The target is an endolysin, a phage enzyme that breaks down bacterial cell walls.

Target sequence: METSNNGINLIKSFESLSLKAYPDPKTGGKPYTIGWGTTVYPSGMPVKATDVCTAVQAESYLKHDLARFEDDVMKAVRVPLSQYQFDALVSFFYNLGYSKVKDSTMLKMLNAGNYSGAADQLLRWVSPGSAVEKGLRRRREAERKLFLSC

Starting binder, a 79-residue minibinder: DEEDEEVENGNYRLTIREMRELLKKILRRAARREGRSDGEADAYAEERFRKIPKETYPQPLNWLVRYEARHGDGDEESQ

A model of the two together, with the target as the first chain:
Amino acid sequence: METSNNGINLIKSFESLSLKAYPDPKTGGKPYTIGWGTTVYPSGMPVKATDVCTAVQAESYLKHDLARFEDDVMKAVRVPLSQYQFDALVSFFYNLGYSKVKDSTMLKMLNAGNYSGAADQLLRWVSPGSAVEKGLRRRREAERKLFLSC
Amino acid sequence: DEEDEEVENGNYRLTIREMRELLKKILRRAARREGRSDGEADAYAEERFRKIPKETYPQPLNWLVRYEARHGDGDEESQ
């Protein structure tokens, strides 16, 4: 399965586009980021400090970046997924990383056939007490809504 | 007046001034996770923050939001 435009647009709505490379805010340098969050191009080459791209390239890079997370969803989930459900989970895995969610109650419920319970579990992943909790809650609610779109 | 301009995406709607404070909070917390003292974390956050051009704040802010999501405490049992 591949992420549809519904999933791509969801991810974009919670990210920012940069047509110019910018430094990692923690290191002040590498790895550099461009587009919707790309640090390594489809070629395997790292983003360089002076790189630029177009909006069309940025979306192409995002789609390539998602391939790993699409694979993670397909390997982690042992029950059928609609395109809506797949898109929502790709967004969720993209934001949190598979290693953080691999032993989650969300995946356990989903793999037991409890789709609605799994959807509700998404709302727990908001970094409670952090300065970013409110924003993450908005993102989880959007992912839950997409997941339940049938 | 520039400091009162709002920037919005799905994660937030903040003035430039508010974005500064959020960037600093996230950088400070990242430094604390790496074992720095409160004073060291404050100094680190100020030093890193000063190197971020304000016209680019949405990009590093969204990067740091994702960093917090991946490293945050108090989520469900997975830590």

The site spanned a loop-rich stretch of the target from S13 to G28, helical residues around N95 and K100, and the segment from R124 to R139. All structures and binding effects here are computed estimates, untested by experiment. Mutations always refer to the binder, and the residues they contact belong to the target.

## Candidate 1

N11L, I52N, W63F and R66A were made together. N11 had hydrogen-bonded to F14 and R138, I52 had grazed P25, W63 had lain across D24, P25 and K26, and R66 had formed a salt bridge with E15. The variant was predicted to be less able to bind.

L11 met F14 and G135, N52 had no lasting contact, F63 no longer reached K26, and A66 lost the salt bridge. Binder E34 and Y44 also released K26. A looser hold on E15 and K26 was a plausible cause.

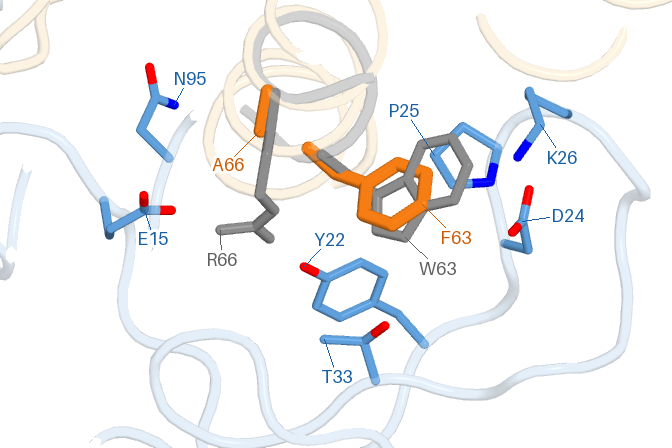
W63F and R66A near target E15, D24, P25 and K26, with old side chains gray, new ones orange and target residues blue. Dashes in these pictures mark polar contacts in a single prediction; the discussion ignores those that don't recur across predictions.

## Candidate 2

L22V, L64R and D73G replaced leucines resting on A131 and P25 and an aspartate that brushed S127 and P128. This variant probably bound far less strongly. It could not be placed reliably on the target, so any explanation is tentative, but charged arginine may have been a poor partner for the nonpolar ring of P25.

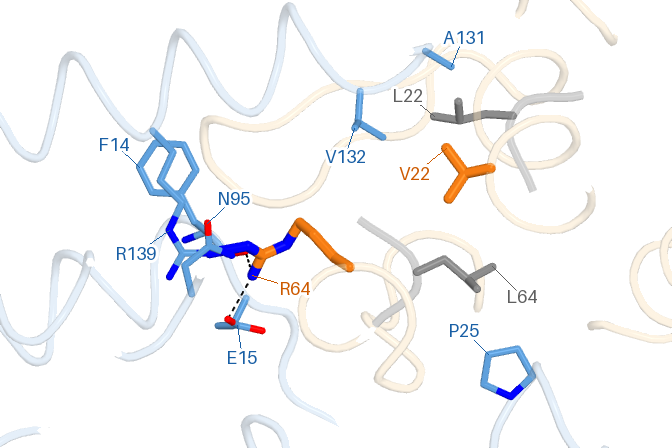
L64R and L22V with target P25, A131 and V132.

## Candidate 3

V65A, R66E and E68P changed the binder's third helix, where V65 and E68 had touched V132, E68 had also bonded to S127, and R66 had paired with E15. Together they reduced predicted binding. The binding geometry was uncertain, though glutamate could have repelled E15 and proline could have distorted the helix.

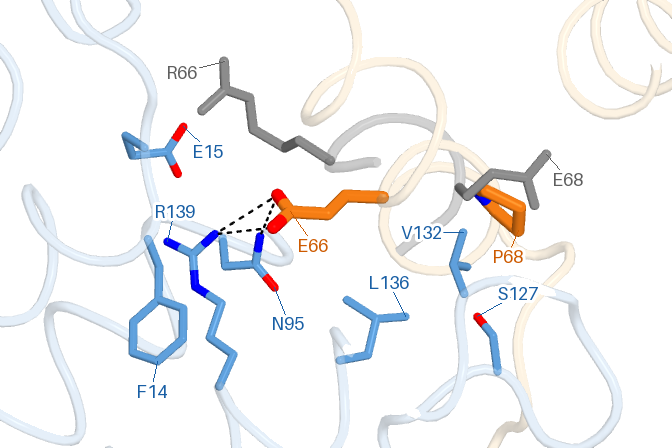
R66E and E68P with target E15, S127 and V132.

## Candidate 4

The mutations were L22E, R70Y, D73M and D75I. L22 had contacted A131, R70 had bonded to the Y94 and N95 backbone, and D73 had skimmed S127 and P128. D75 had paired with K100 and engaged W125 through S127. The computed effect was strongly unfavorable. No dependable complex emerged, perhaps because several polar anchors were removed at once.

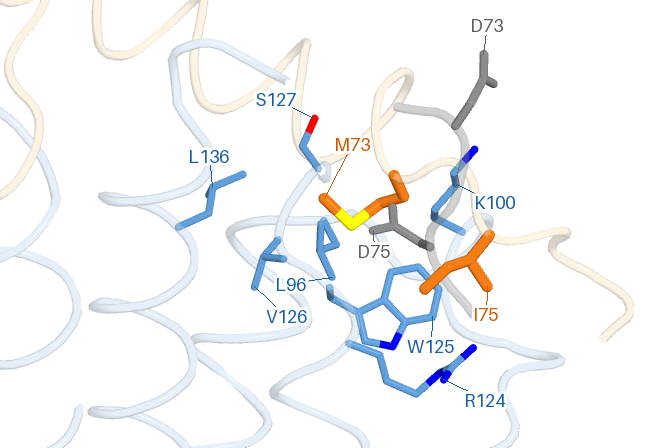
D75I and D73M with target K100, W125, V126 and S127.

## Candidate 5

R29Q and I52L changed residues with marginal contacts, while Q59T replaced one spanning S16, L17, S18 and Y22, and A69T one beside K100 and L136. Predicted affinity was about the same.

Q29 and L52 made no lasting contact. T59 kept only Y22, whereas T69 added N95 and L96, so losses and gains may have cancelled.

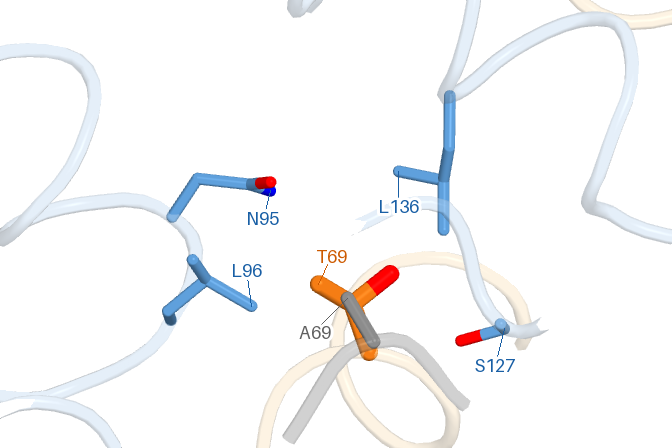
A69T with target N95, L96 and L136.

## Candidate 6

L27W enlarged a side chain lying against P25 and K26. The binder was predicted to remain about as able to bind. Tryptophan retained K26 and hydrogen-bonded to the P25 backbone, but binder G10 lost its bond to S13 and other contacts shifted. The larger ring apparently traded interactions without net benefit.

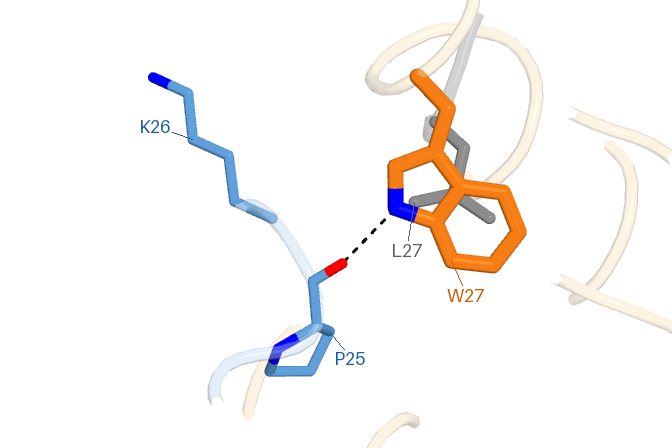
L27W near target P25 and K26, with the old binder laid onto the new pose.

## Candidate 7

N11L was made alone, replacing the asparagine bonded to the F14 backbone and, through its own backbone, to R138. The variant probably bound far more strongly, and it became the best design so far.

Leucine nestled against F14 and G135 while keeping the R138 bond, and binder N62 picked up a bond to the F14 backbone. Covering this nonpolar patch was likely worth more than asparagine's hydrogen bond. The other mutations in candidate 1 had evidently masked the benefit.

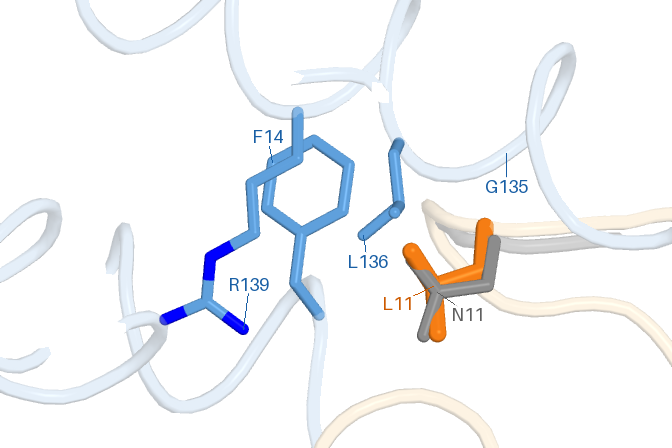
N11L with target F14, G135, L136 and R139.

## Candidate 8

G10I, made with L11 now in place, altered a loop glycine whose backbone had bonded to that of S13. It sharply reduced modelled binding. Isoleucine found no stable partner, binder L11 left G135, and binder L22 and K25 left A131. The loop probably needed glycine's small size or backbone freedom to seat the neighboring leucine.

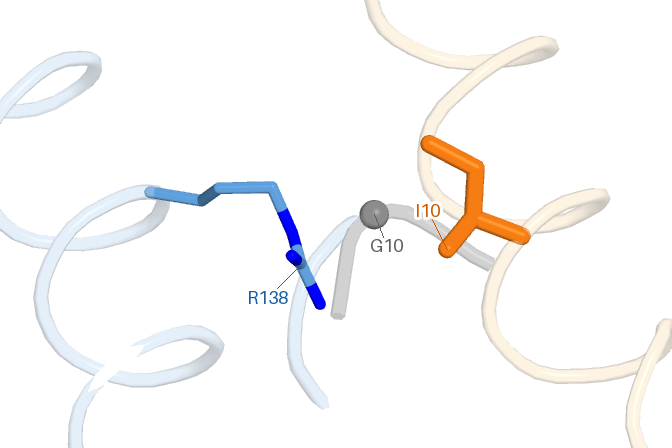
G10I near target R138, with the old binder laid onto the new pose.

## Candidate 9

Y12F, T56N and P60A came together. Y12 had grazed S16 and R138, T56 had made no consistent contact, and P60 had touched Y22 and P25. The predicted effect was favorable, and all three were carried forward in the best design so far.

N56 hydrogen-bonded to S18 and rested against Y22, A60 kept P25, and F12 remained peripheral. Binder K51 and P53 also reached G28 and P23. Fuller coverage of this target loop may explain the gain, though no mutation was isolated.

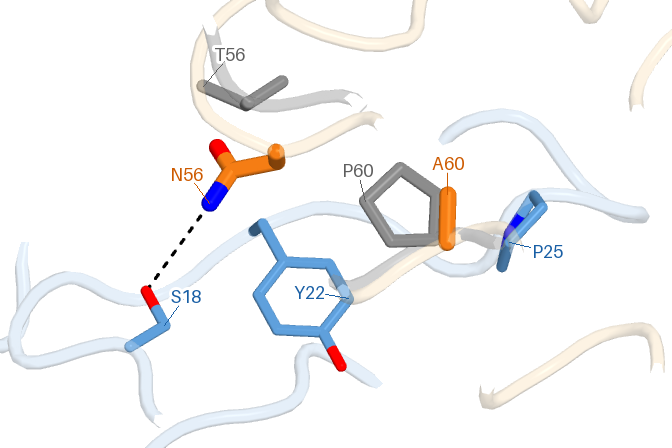
P60A and T56N with target S18, Y22 and P25.

## Candidate 10

L11T, E55F and A60L replaced the leucine against F14, G135 and R139, a glutamate just reaching K20, and the alanine on P25. The result was a loss in computed affinity.

T11 kept F14 and the R138 bond but gave up G135 and R139. F55 found no partner, and L60 still touched only P25. Smaller, more polar threonine probably covered the F14 patch less well, although the other mutations may have contributed.

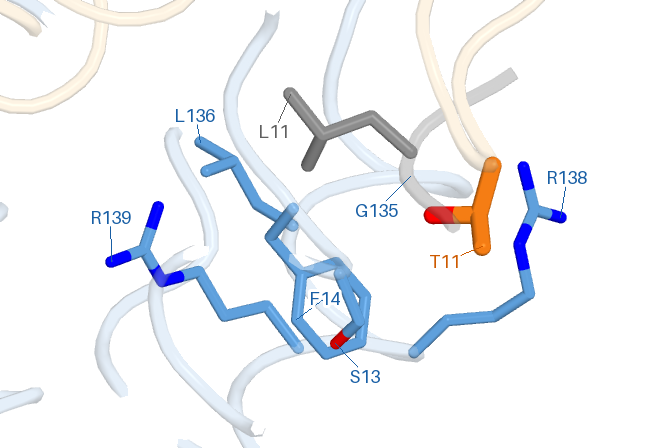
L11T with target F14, G135, R138 and R139.

## Candidate 11

E34D, E55I and L64I changed the salt-bridge partner of K26, the glutamate near K20 and the leucine on P25. The variant was expected to be less able to bind. None of the new side chains held a contact. Aspartate may have been too short for K26, and isoleucine's branching may have suited P25 less well than leucine's.

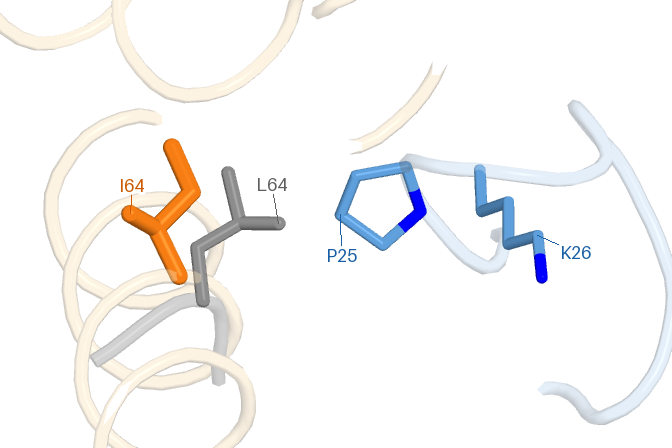
L64I with target P25 and K26.

## Candidate 12

L22S, A60R, L64D and Y67W altered residues touching, respectively, A131, P25, P25 again and K26. This variant probably bound far less strongly.

S22 only grazed A131, D64 left P25, and W67 lost K26, although R60 still met P25. Replacing nonpolar leucines with polar residues likely weakened both surfaces and may have disturbed the binder's fold.

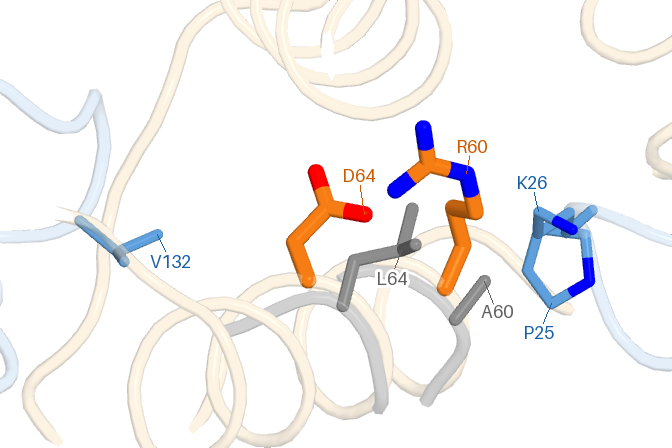
A60R and L64D with target P25, K26 and V132.

## Candidate 13

R13T, A30I, R48M and E76P were combined. R13 had no regular contact, A30 had brushed K26, R48 had lain along K26 and T27 and bonded to their backbone, and E76 had touched W125. The set boosted predicted binding and was retained as the best design so far.

I30 now pressed against K26, and M48 kept K26 and T27 without hydrogen bonds, while T13 stayed out of contact. P76 met R124 and W125, and binder E77 gained S104. Nonpolar contact along the lysine's hydrocarbon stem, with less positive charge nearby, may have helped, as may a stiffer binder tail.

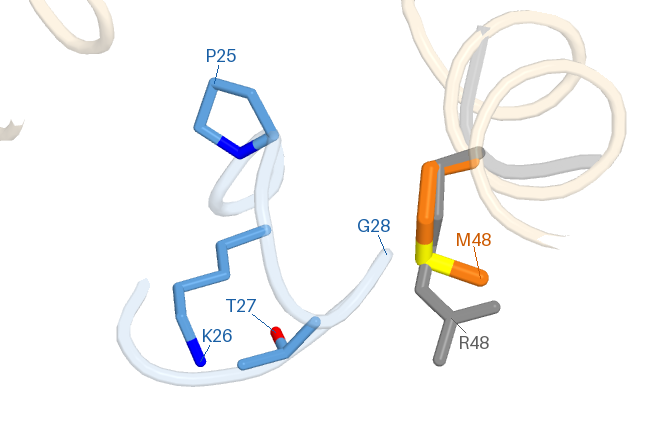
R48M with target P25, K26, T27 and G28.

## Candidate 14

The mutations were K51G, A69V, P76S and E77T. K51 had touched G28, A69 had skimmed N95, L96 and K100, and P76 had met R124 and W125. E77 had engaged S104, T105 and W125 and paired with R124. The computed effect was roughly neutral, so none was kept.

S76 and T77 disengaged and G51 only brushed P23, while V69 settled against N95, L96 and L136. Either valine compensated or the tail mattered less than its contacts suggested.

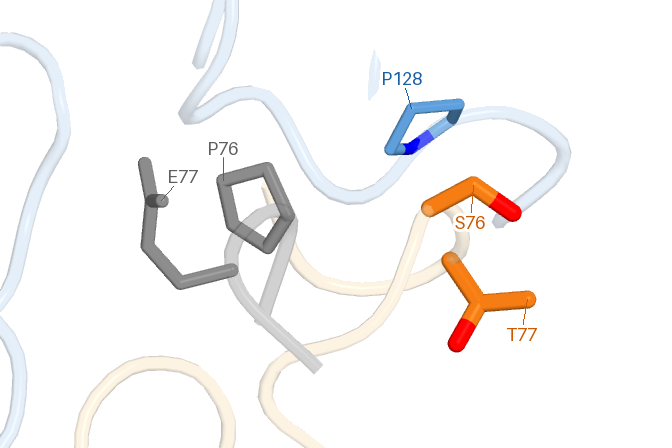
E77T and P76S with target P128, the old binder laid onto the new pose.

## Candidate 15

D42S changed a second-helix residue with no lasting target contact. Predicted affinity was essentially unchanged. Serine also stayed clear of the target, consistent with a position outside the interface.

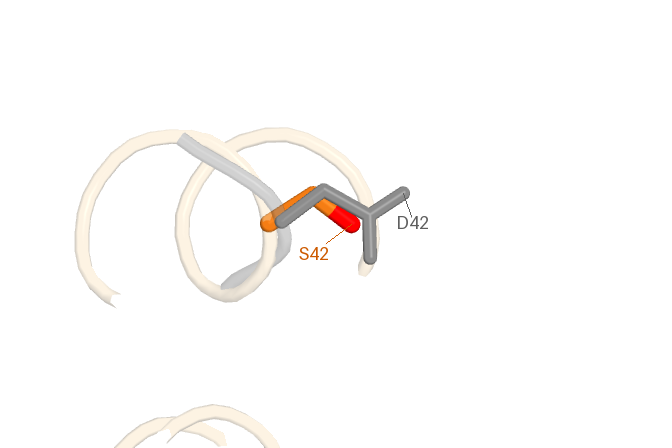
D42S, with no target residue close enough to be drawn.

## Candidate 16

R29H changed a first-helix residue that likewise had no persistent partner. The binder was predicted to be about as able to bind. Histidine made no contact either, and gains and losses elsewhere had no clear link to it.

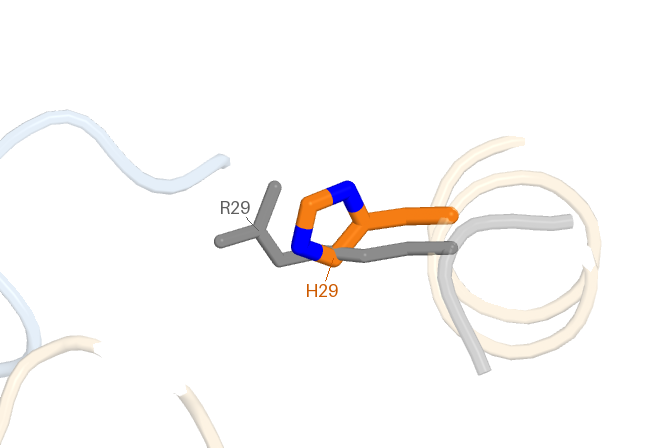
R29H, with no target residue close enough to be drawn.

## What the predictions favor

Candidate 13 was the best overall, with a confidently modelled interface and far better predicted binding than the start. It carried N11L, Y12F, R13T, A30I, R48M, T56N, P60A and E76P.

Final sequence: DEEDEEVENGLFTLTIREMRELLKKILRRIARREGRSDGEADAYAEEMFRKIPKENYPQALNWLVRYEARHGDGDPESQ

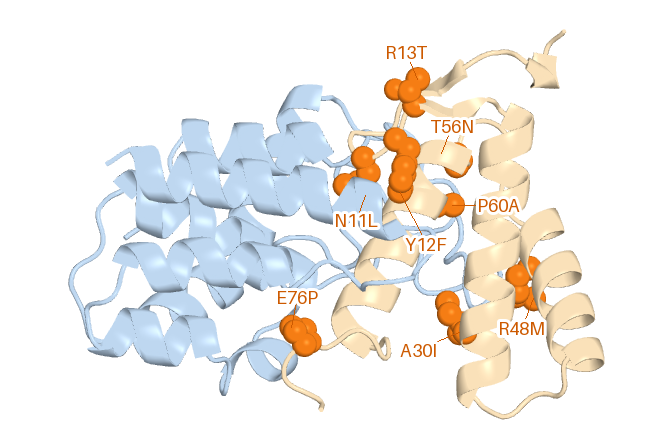
The final complex, with the target pale blue, the binder pale orange and side chains that differ from the start as orange spheres.

The predictions most clearly favored leucine at binder position 11, covering target F14 and G135, with glycine kept at 10. Both were tested alone.

The remaining preferences came from grouped mutations and are less certain. Target P25 and K26 suited a largely nonpolar surround of binder I30, M48, W63, L64 and Y67, with E34 supplying a salt bridge. Binder N56 offered a hydrogen bond to target S18, and R66 a positive charge for target E15. Binder positions 29 and 42 tolerated the substitutions tried, and the tail contacts at 76 and 77 were not shown to be essential.

The predictions argued against bulk at binder position 10, replacing L22 or L64, removing the positive charge at 66, and stripping the polar groups of R70 and D75 together.